# Interface edits in a minibinder against the molybdopterin synthase catalytic subunit

The binder covers a surface of the bacterial molybdopterin synthase catalytic subunit where helices, loops and strands meet. This surface presents a tyrosine, a methionine and two tryptophans, along with prolines, an arginine and several small side chains. The binder is a helical protein of 70 residues.

Target sequence: MTTTVHLSVQTDDFDPALEQARLSDNAAVGGVVTFTGLVRDNNLDDHVSGLYLEHYPGMTESALQTIIDEASERWSLYAVSVIHRVGQLHPTDRIVFVGTASAHRQDAFAACDFIMDYLKTRAPFWKKETTPEGDRWIEERQSDKDAAQRWQG

Starting binder sequence: MPSQEFKEILAEAERLVEKGEFNEKSAIRIFKKAFASIQENGVPSAELMARFSEINKPYRDEILAEIEAQ

Predicted complex (target, then binder):
Amino acid sequence: MTTTVHLSVQTDDFDPALEQARLSDNAAVGGVVTFTGLVRDNNLDDHVSGLYLEHYPGMTESALQTIIDEASERWSLYAVSVIHRVGQLHPTDRIVFVGTASAHRQDAFAACDFIMDYLKTRAPFWKKETTPEGDRWIEERQSDKDAAQRWQG
Amino acid sequence: MPSQEFKEILAEAERLVEKGEFNEKSAIRIFKKAFASIQENGVPSAELMARFSEINKPYRDEILAEIEAQ
């Protein structure tokens, strides 16, 4: 089965409605599941101007494609859309979109959850905060590592 | 040990730079090792990723071309 994939790592914002329309543009689709991740203000203190996302160009896209390929092997998916922003972001900005389309809702839900869990641990994005004293790195949370482990095997 | 294998890969790249032997061919080889390690063990710390990205920066275009050719 060939899954239609839209994959982009970009600085510009994206339109979730366009992505949802793209995911559902197939009469065989019975369920679409989407997730939109947003920058939360509780990750910023009073002196931080914003959140800067870095990535490793090429490696990032290859890692995301590998995750999508694995999801497509585990579930019958008609379409997958993955968009991740990089660069300067502020609270309420959209940061990531994952959408999956399948004949059945269980597959669409599972695949979306799988892709998000592995994205957080396998895709080389990292966060830098700019403060008056300089840049500092934000470390990955253990809960993200635990969530990804449930898909092993 | 999610970052131990990655630390060894980074150390190899750093040794090659110190010897003047880090070039397009070795940068691509090291990139492929790092990618495989990340797929198997997960992404290491932000500090390690930033250091790795910086050491490969002179060869980024060549690495991207190699990825696109495959």

All structures and binding outcomes here come from computed models of the complex, and none is measured.

In the starting design, Phe31 and Phe35 of binder helix 2 lie against the target stretch from Tyr56 to Ala63. The binder's Ile38 and loop residue Val43 meet the region around target Arg122. Helix 3 faces target Tyr56, Trp126 and Trp137, and helix 4 reaches target Pro57 and Gly58. Each candidate is made from and compared with the reference, the best design so far, which is initially the starting design.

(1) Phenylalanine 35 to leucine, serine 53 to asparagine, asparagine 56 to arginine and isoleucine 67 to valine on the binder bring predicted binding down. All four original residues touch the target, and binder Asn56 hydrogen bonds to target Tyr56. The candidate cannot be placed reliably, so its contacts offer no explanation. The reference stands.

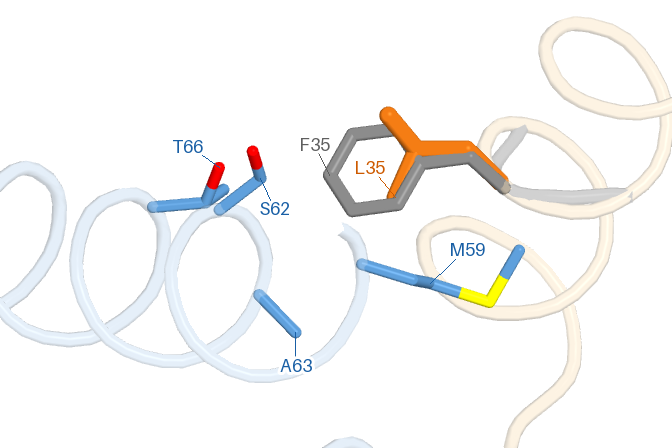
Phenylalanine 35 to leucine, overlaid on the reference pose, with the old side chain gray, the new one orange and target Met59, Ser62, Ala63 and Thr66 blue. These views use one predicted model apiece and draw its polar contacts as dashes; some don't hold up in repeat predictions, and the text doesn't count them.

(2) Glutamine 39 to methionine is a predicted gain for binding. The helix 2 glutamine only grazes target Ala63, Thr66 and Arg122, whereas methionine packs against all three and forms a backbone hydrogen bond to Arg122. A flexible nonpolar side chain probably suits the methyl groups and arginine stem of this patch better than an amide does. This candidate becomes the reference.

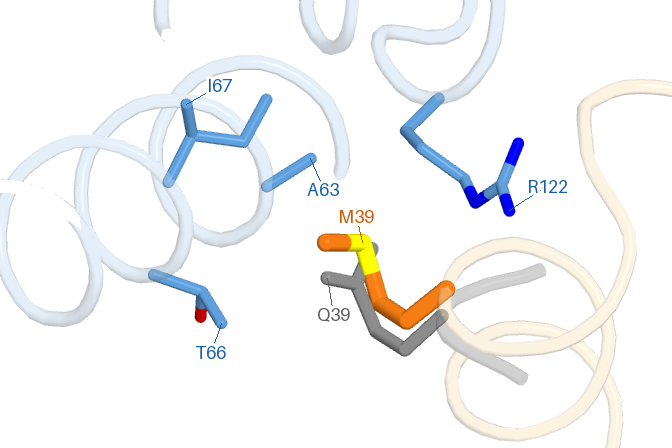
Glutamine 39 to methionine, with target Ala63, Thr66, Ile67 and Arg122.

(3) For glutamate 47 to arginine, the modelled effect on binding is neutral. The helix 3 glutamate has no lasting contact with the target, and arginine merely brushes target Trp137 and Glu139, apparently too lightly for the charge reversal to matter. The edit is not kept.

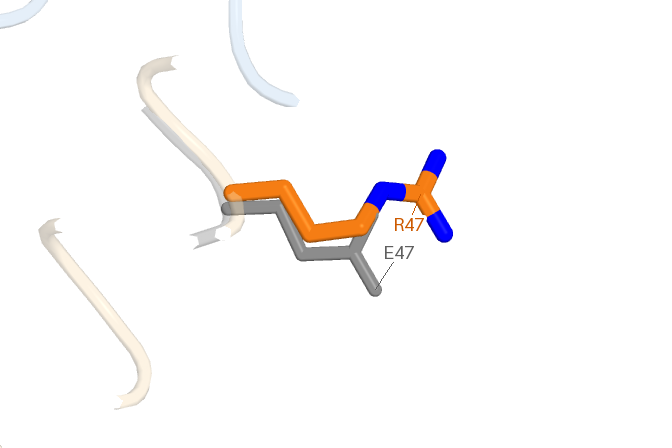
Glutamate 47 to arginine, with no target residue near enough to draw.

(4) With alanine 46 to glycine, predicted affinity seems the same as that of the reference. Removing the methyl group loosens this helix 3 position from target Trp126 and Trp137, but binder Ala50 gains contact with Trp137, which may compensate. The reference is unchanged.

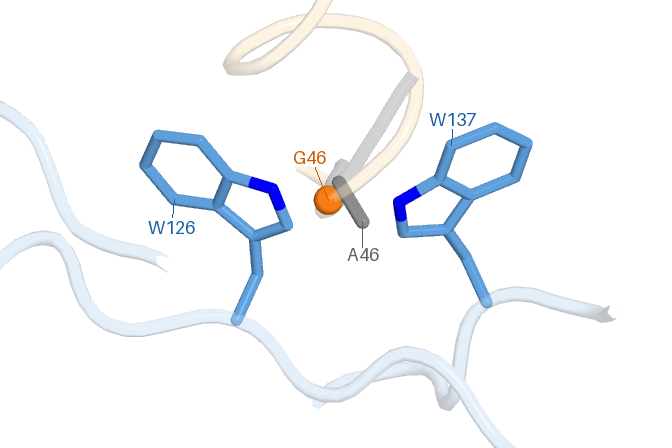
Alanine 46 to glycine, with target Trp126 and Trp137.

(5) Alanine 50 to glutamate on the binder leaves predicted binding flat. Alanine rests on target Trp126, while glutamate hydrogen bonds to it and lies against target Trp137. The new carboxylate also sits near target Glu54, and binder Met49 loses contact with target Tyr56, so repulsion and lost packing may offset the bond. The edit is dropped.

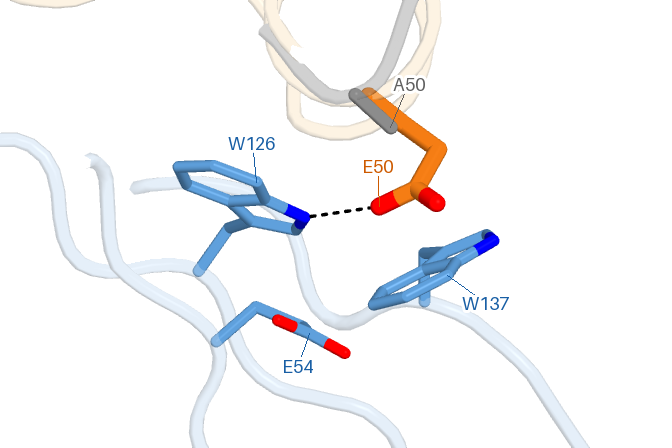
Alanine 50 to glutamate, with target Glu54, Trp126 and Trp137.

(6) Phenylalanine 31 to valine, phenylalanine 35 to leucine, glutamate 40 to leucine and leucine 64 to phenylalanine are together a predicted loss for binding. Val31 keeps target Met59 but loses Tyr56, and Leu35 keeps only target Ala63. Leu40 lacks the glutamate's backbone hydrogen bond to target Arg122, while position 64 still touches target Gly58. Thinner packing along helix 2 is a plausible cause, and the reference stands.

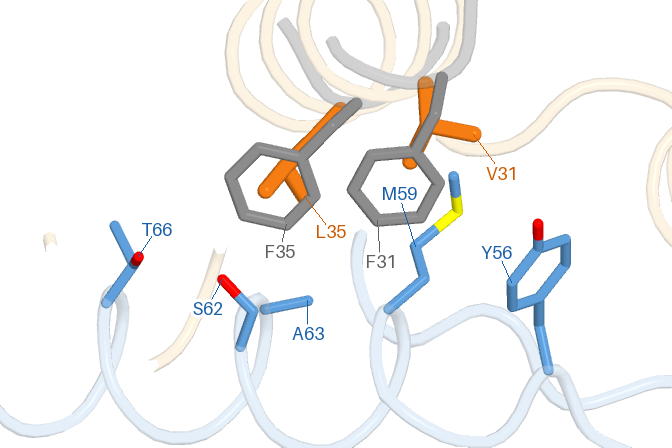
Phenylalanine 35 to leucine and phenylalanine 31 to valine, with target Tyr56, Met59, Ser62 and Ala63.

(7) For phenylalanine 31 to leucine, alanine 34 to valine, glutamate 40 to aspartate and alanine 50 to glycine, the computed effect on binding is unfavorable. Leu31 retains target Tyr56 and Met59, and Val34 closes on Met59. However, Asp40 loses the backbone bond to target Arg122, Gly50 scarcely reaches target Trp126, and binder Met49 and Ser53 leave target Tyr56. These scattered losses may outweigh the added packing. None of the edits is kept.

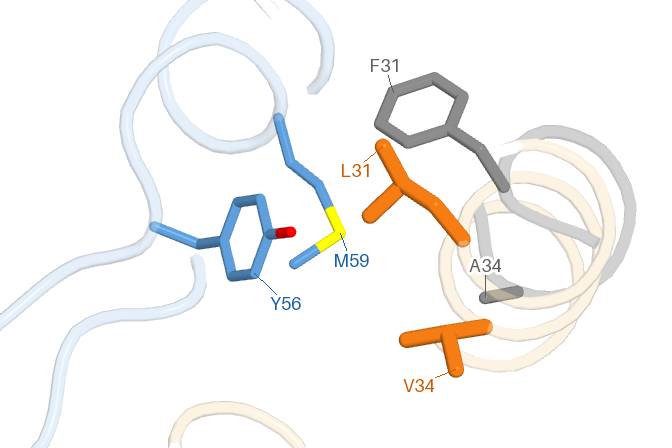
Phenylalanine 31 to leucine and alanine 34 to valine, with target Tyr56 and Met59.

(8) With phenylalanine 35 to leucine, alanine 46 to glycine, glutamate 47 to arginine and asparagine 56 to leucine, predicted affinity appears far higher. Where binder Asn56 only hydrogen bonds to target Tyr56, leucine packs against it and makes a backbone hydrogen bond. Binder Ile63 also joins that tyrosine as Met49, Phe52 and Ser53 leave it. Leu35 holds target Met59 and Ala63, Gly46 loosens from the tryptophans, and Arg47 settles on target Trp137. The edits at 46 and 47 are neutral alone, which suggests that the leucines or the combination are responsible. All four enter the reference.

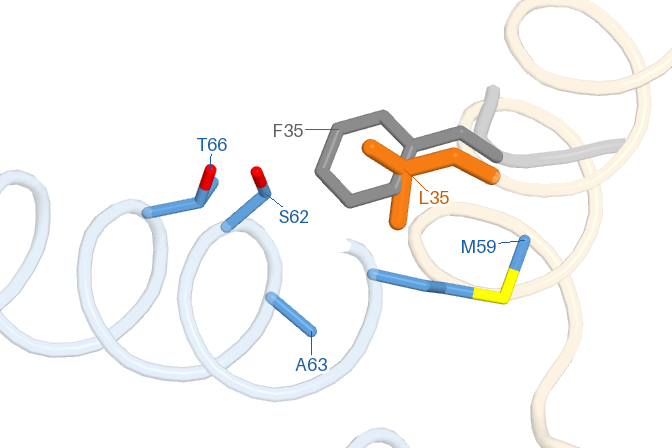
Phenylalanine 35 to leucine, with target Met59, Ser62, Ala63 and Thr66.

(9) Serine 53 to tyrosine on the binder sends predicted binding sharply down. The helix 3 serine touches target Trp126, and tyrosine touches both Trp126 and Tyr56, so the contacts alone do not explain the drop. The space between these target rings may be too tight for a third ring. Serine stays.

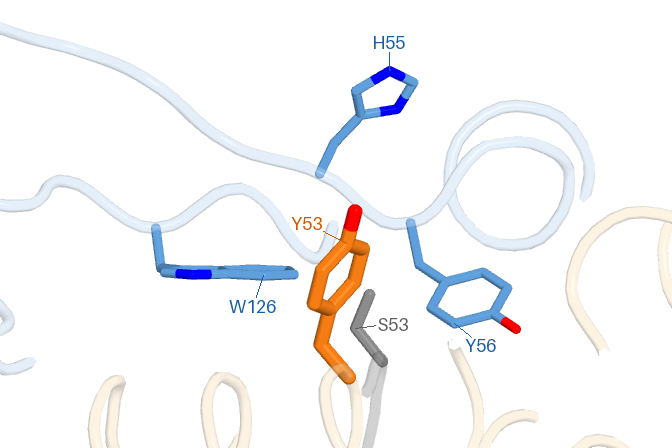
Serine 53 to tyrosine, with target His55, Tyr56 and Trp126.

(10) Leucine 35 to alanine, methionine 39 to glutamate, leucine 56 to phenylalanine and arginine 60 to lysine are a large predicted loss for binding. No dependable complex emerges. In the reference, Leu35 and Met39 cover the target helix around Ala63, while Leu56 and Arg60 meet target Tyr56 and Pro57. Shrinking one nonpolar contact and charging another could undermine helix 2, though no edit is isolated. The reference stands.

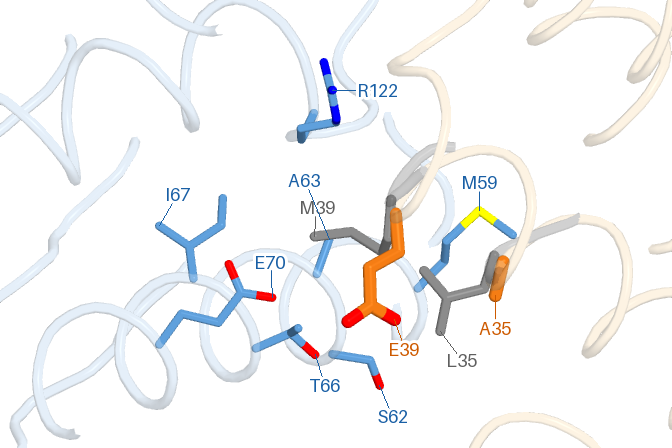
Methionine 39 to glutamate and leucine 35 to alanine, overlaid on the reference pose, with target Met59, Ala63, Thr66, Glu70 and Arg122.

(11) For glycine 42 to lysine, valine 43 to glycine, leucine 56 to tryptophan and arginine 60 to tyrosine, the modelled effect on binding is strongly unfavorable. Lys42 stays peripheral, and Gly43 keeps the backbone bond to target Thr121 but loses packing with target Arg122 and Pro124. The new aromatics retain their predecessors' contacts, while binder Leu35 leaves target Ala63 and Glu40 loses its bond to Arg122. The cause may be spread over several sites, and the edits are discarded.

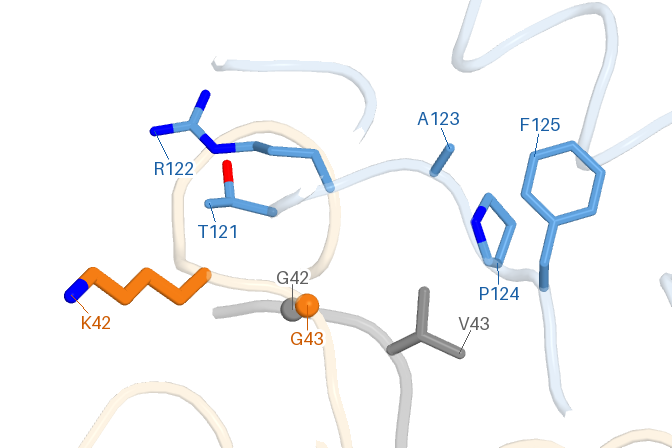
Valine 43 to glycine and glycine 42 to lysine, with target Thr121 through Phe125.

(12) With glutamate 40 to lysine, asparagine 41 to aspartate, glycine 42 to serine and isoleucine 63 to valine, predicted affinity seems far lower. The backbone bond to target Arg122 passes from binder position 40 to 41, and Ser42 meets target Thr121. The shorter Val63 no longer reaches target Tyr56, and binder Leu56 loses its backbone bond there. A looser hold on that tyrosine may contribute. The reference is unchanged.

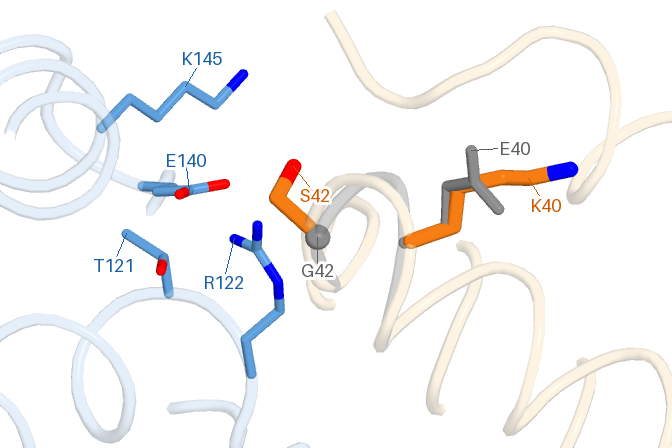
Glycine 42 to serine and glutamate 40 to lysine, with target Thr121, Arg122, Glu140 and Lys145.

(13) Lysine 32 to aspartate, methionine 49 to leucine, phenylalanine 52 to leucine and arginine 60 to glutamate on the binder bring predicted binding up. Leu49 adds target Pro124 to its contact with Trp126. Glu60 keeps target Pro57 and gains packing and a backbone bond with target Tyr56. Position 32 remains out of contact, and binder Leu35, Ile38 and Leu52 ease away from target Met59. Closer contact with the target's loops plausibly outweighs these losses, although no single edit can be credited. All four are carried forward.

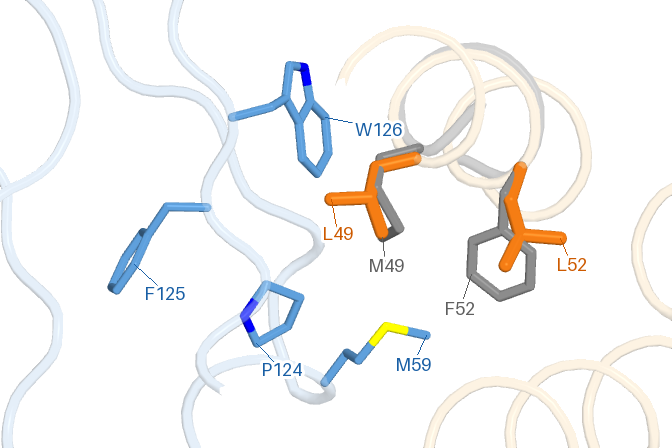
Methionine 49 to leucine and phenylalanine 52 to leucine, with target Met59, Pro124, Phe125 and Trp126.

(14) Phenylalanine 31 to isoleucine, glycine 42 to alanine, serine 53 to asparagine and lysine 57 to arginine are a large computed loss for binding. Ile31 gives up target Gly58, and binder Glu60 stops packing against target Tyr56. Ala42 gains target Thr121 and Arg122, Asn53 gains Tyr56, and Arg57 remains marginal. Loss of the ring at 31 or crowding at 53, as proposed for tyrosine, could be responsible. The reference stands.

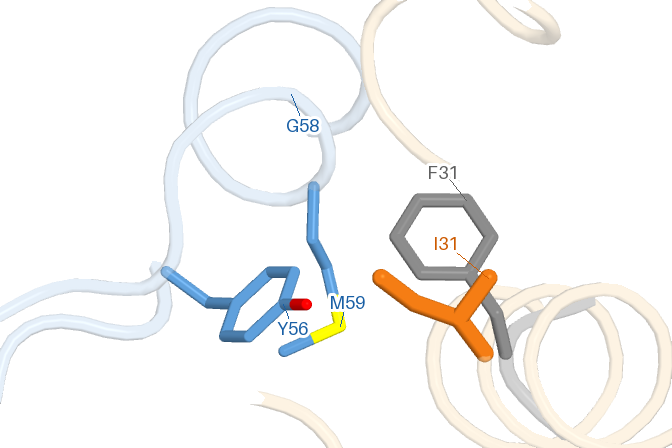
Phenylalanine 31 to isoleucine, with target Tyr56, Gly58 and Met59.

(15) For methionine 39 to phenylalanine, valine 43 to histidine, arginine 47 to phenylalanine and leucine 56 to tyrosine, the expected effect on binding is strongly unfavorable. Phe39 shifts from target Ala63 toward target Ile67 and Tyr118, His43 loses target Arg122, and position 47 still only skims target Trp137. Binder position 56 loses its backbone bond to target Tyr56. The added rings may keep the helices from seating properly. None is kept.

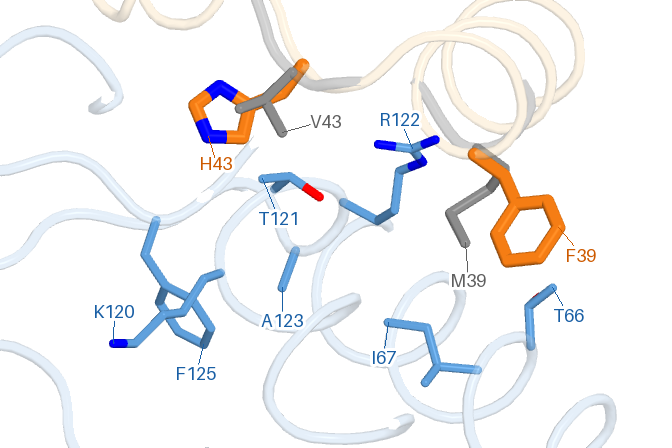
Valine 43 to histidine and methionine 39 to phenylalanine, with target Thr66, Ile67, Thr121 and Arg122.

(16) With valine 43 to alanine, predicted affinity appears unchanged. Alanine gives up packing against target Thr121, Arg122 and Pro124 but preserves the hydrogen bond between its backbone and that of Thr121, while binder Ser53 gains target Tyr56. This loop position may therefore act mainly through its backbone. The reference keeps valine.

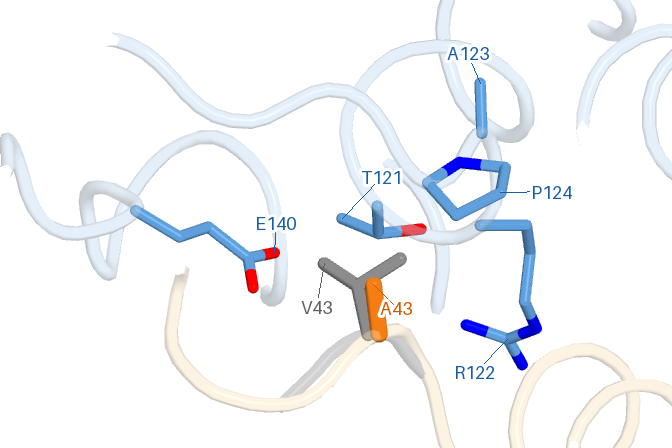
Valine 43 to alanine, with target Thr121 through Pro124 and Glu140.

(17) Arginine 47 to lysine, leucine 49 to tyrosine, isoleucine 63 to valine and isoleucine 67 to valine on the binder drive predicted binding far down. Tyr49 touches more of the target than leucine does and hydrogen bonds to the backbone of target Tyr56 and Pro124. Lys47 and Val63 keep similar contacts, while Val67 leaves target Gly58. The contacts do not clearly explain the result, though crowding at 49 or looser helix 4 packing is possible. The edits are dropped.

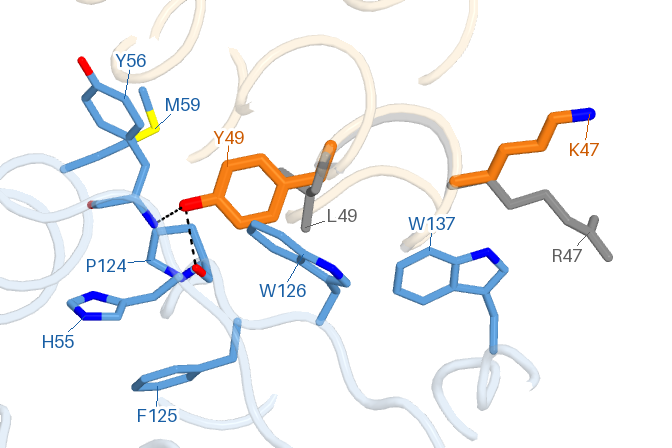
Leucine 49 to tyrosine and arginine 47 to lysine, with target Tyr56, Met59, Pro124, Trp126 and Trp137.

(18) Leucine 35 to isoleucine, isoleucine 38 to arginine, alanine 50 to leucine and glutamate 60 to arginine are a large predicted loss for binding. The candidate's placement is uncertain, leaving only the old contacts as a guide. Ile38 lies against target Arg122, where another arginine could be repelled, and Ala50 fits against target Trp126 and Trp137, where leucine may lack room. The other edits alter residues touching target Ala63, Tyr56 and Pro57. The reference stands.

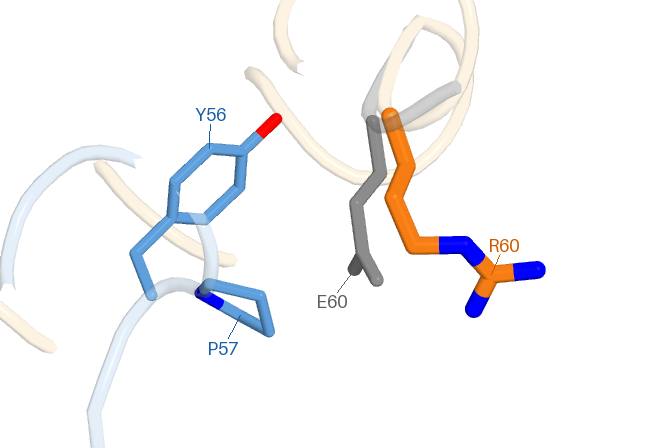
Glutamate 60 to arginine, overlaid on the reference pose, with target Tyr56 and Pro57.

(19) For phenylalanine 31 to proline, isoleucine 38 to threonine, alanine 50 to asparagine and isoleucine 67 to valine, the modelled effect on binding is strongly unfavorable. Again there is no trustworthy arrangement of the complex. Proline removes the ring covering target Tyr56, Gly58 and Met59 and may distort helix 2. The other edits put polar groups at packing sites on target Arg122 and the tryptophans, and shorten a side chain that meets Gly58. Their effects cannot be separated, and none is kept.

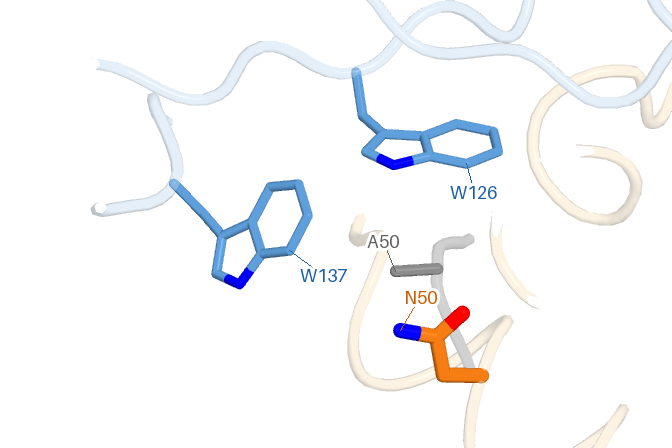
Alanine 50 to asparagine, overlaid on the reference pose, with target Trp126 and Trp137.

The best design overall is candidate 13, which also carries the edits of candidates 2 and 8. Its interface is modelled with confidence, and it is predicted to bind far better than the starting design.

Final binder sequence: MPSQEFKEILAEAERLVEKGEFNEKSAIRIFDKALASIMENGVPSGRLLARLSEILKPYEDEILAEIEAQ

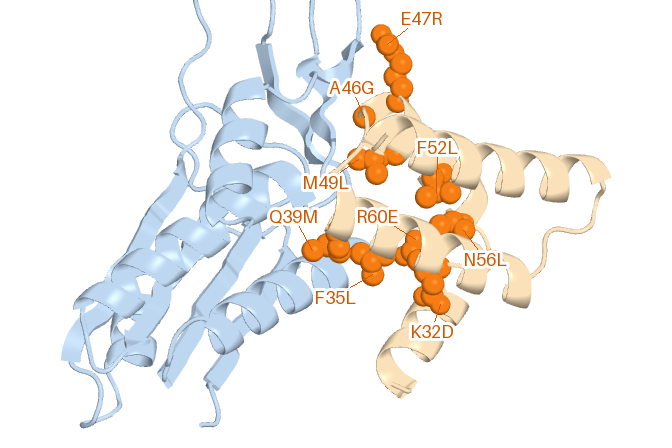
The whole final complex, with the target pale blue, the binder pale orange and side chains that differ from the start as orange spheres.

The predictions favor a binder that surrounds target Tyr56 and its loop. Binder Phe31, Leu56, Ile63 and Ile67 supply nonpolar packing there, and Leu56 and Glu60 add backbone hydrogen bonds. Across target Ala63, Thr66 and Arg122, the models prefer nonpolar side chains without rings at binder positions 35, 38 and 39, with Met39 the only gain shown by a single edit. In the binder loop, position 43 pairs its backbone with target Thr121 and accepts valine or alanine. Around target Pro124, Trp126 and Trp137, the favored arrangement is leucine at binder position 49 with small residues at 50 and 53, although glutamate is tolerated at 50.

The clearest thing to avoid is tyrosine at binder position 53. Combined edits also argue, less directly, against replacing Phe31, placing charges at 38 or 39, shortening binder Ile63 or Ile67, and adding aromatic rings at 39, 49 or 56. On this surface, predicted binding appears to depend more on side chains of fitting size than on additional contacts.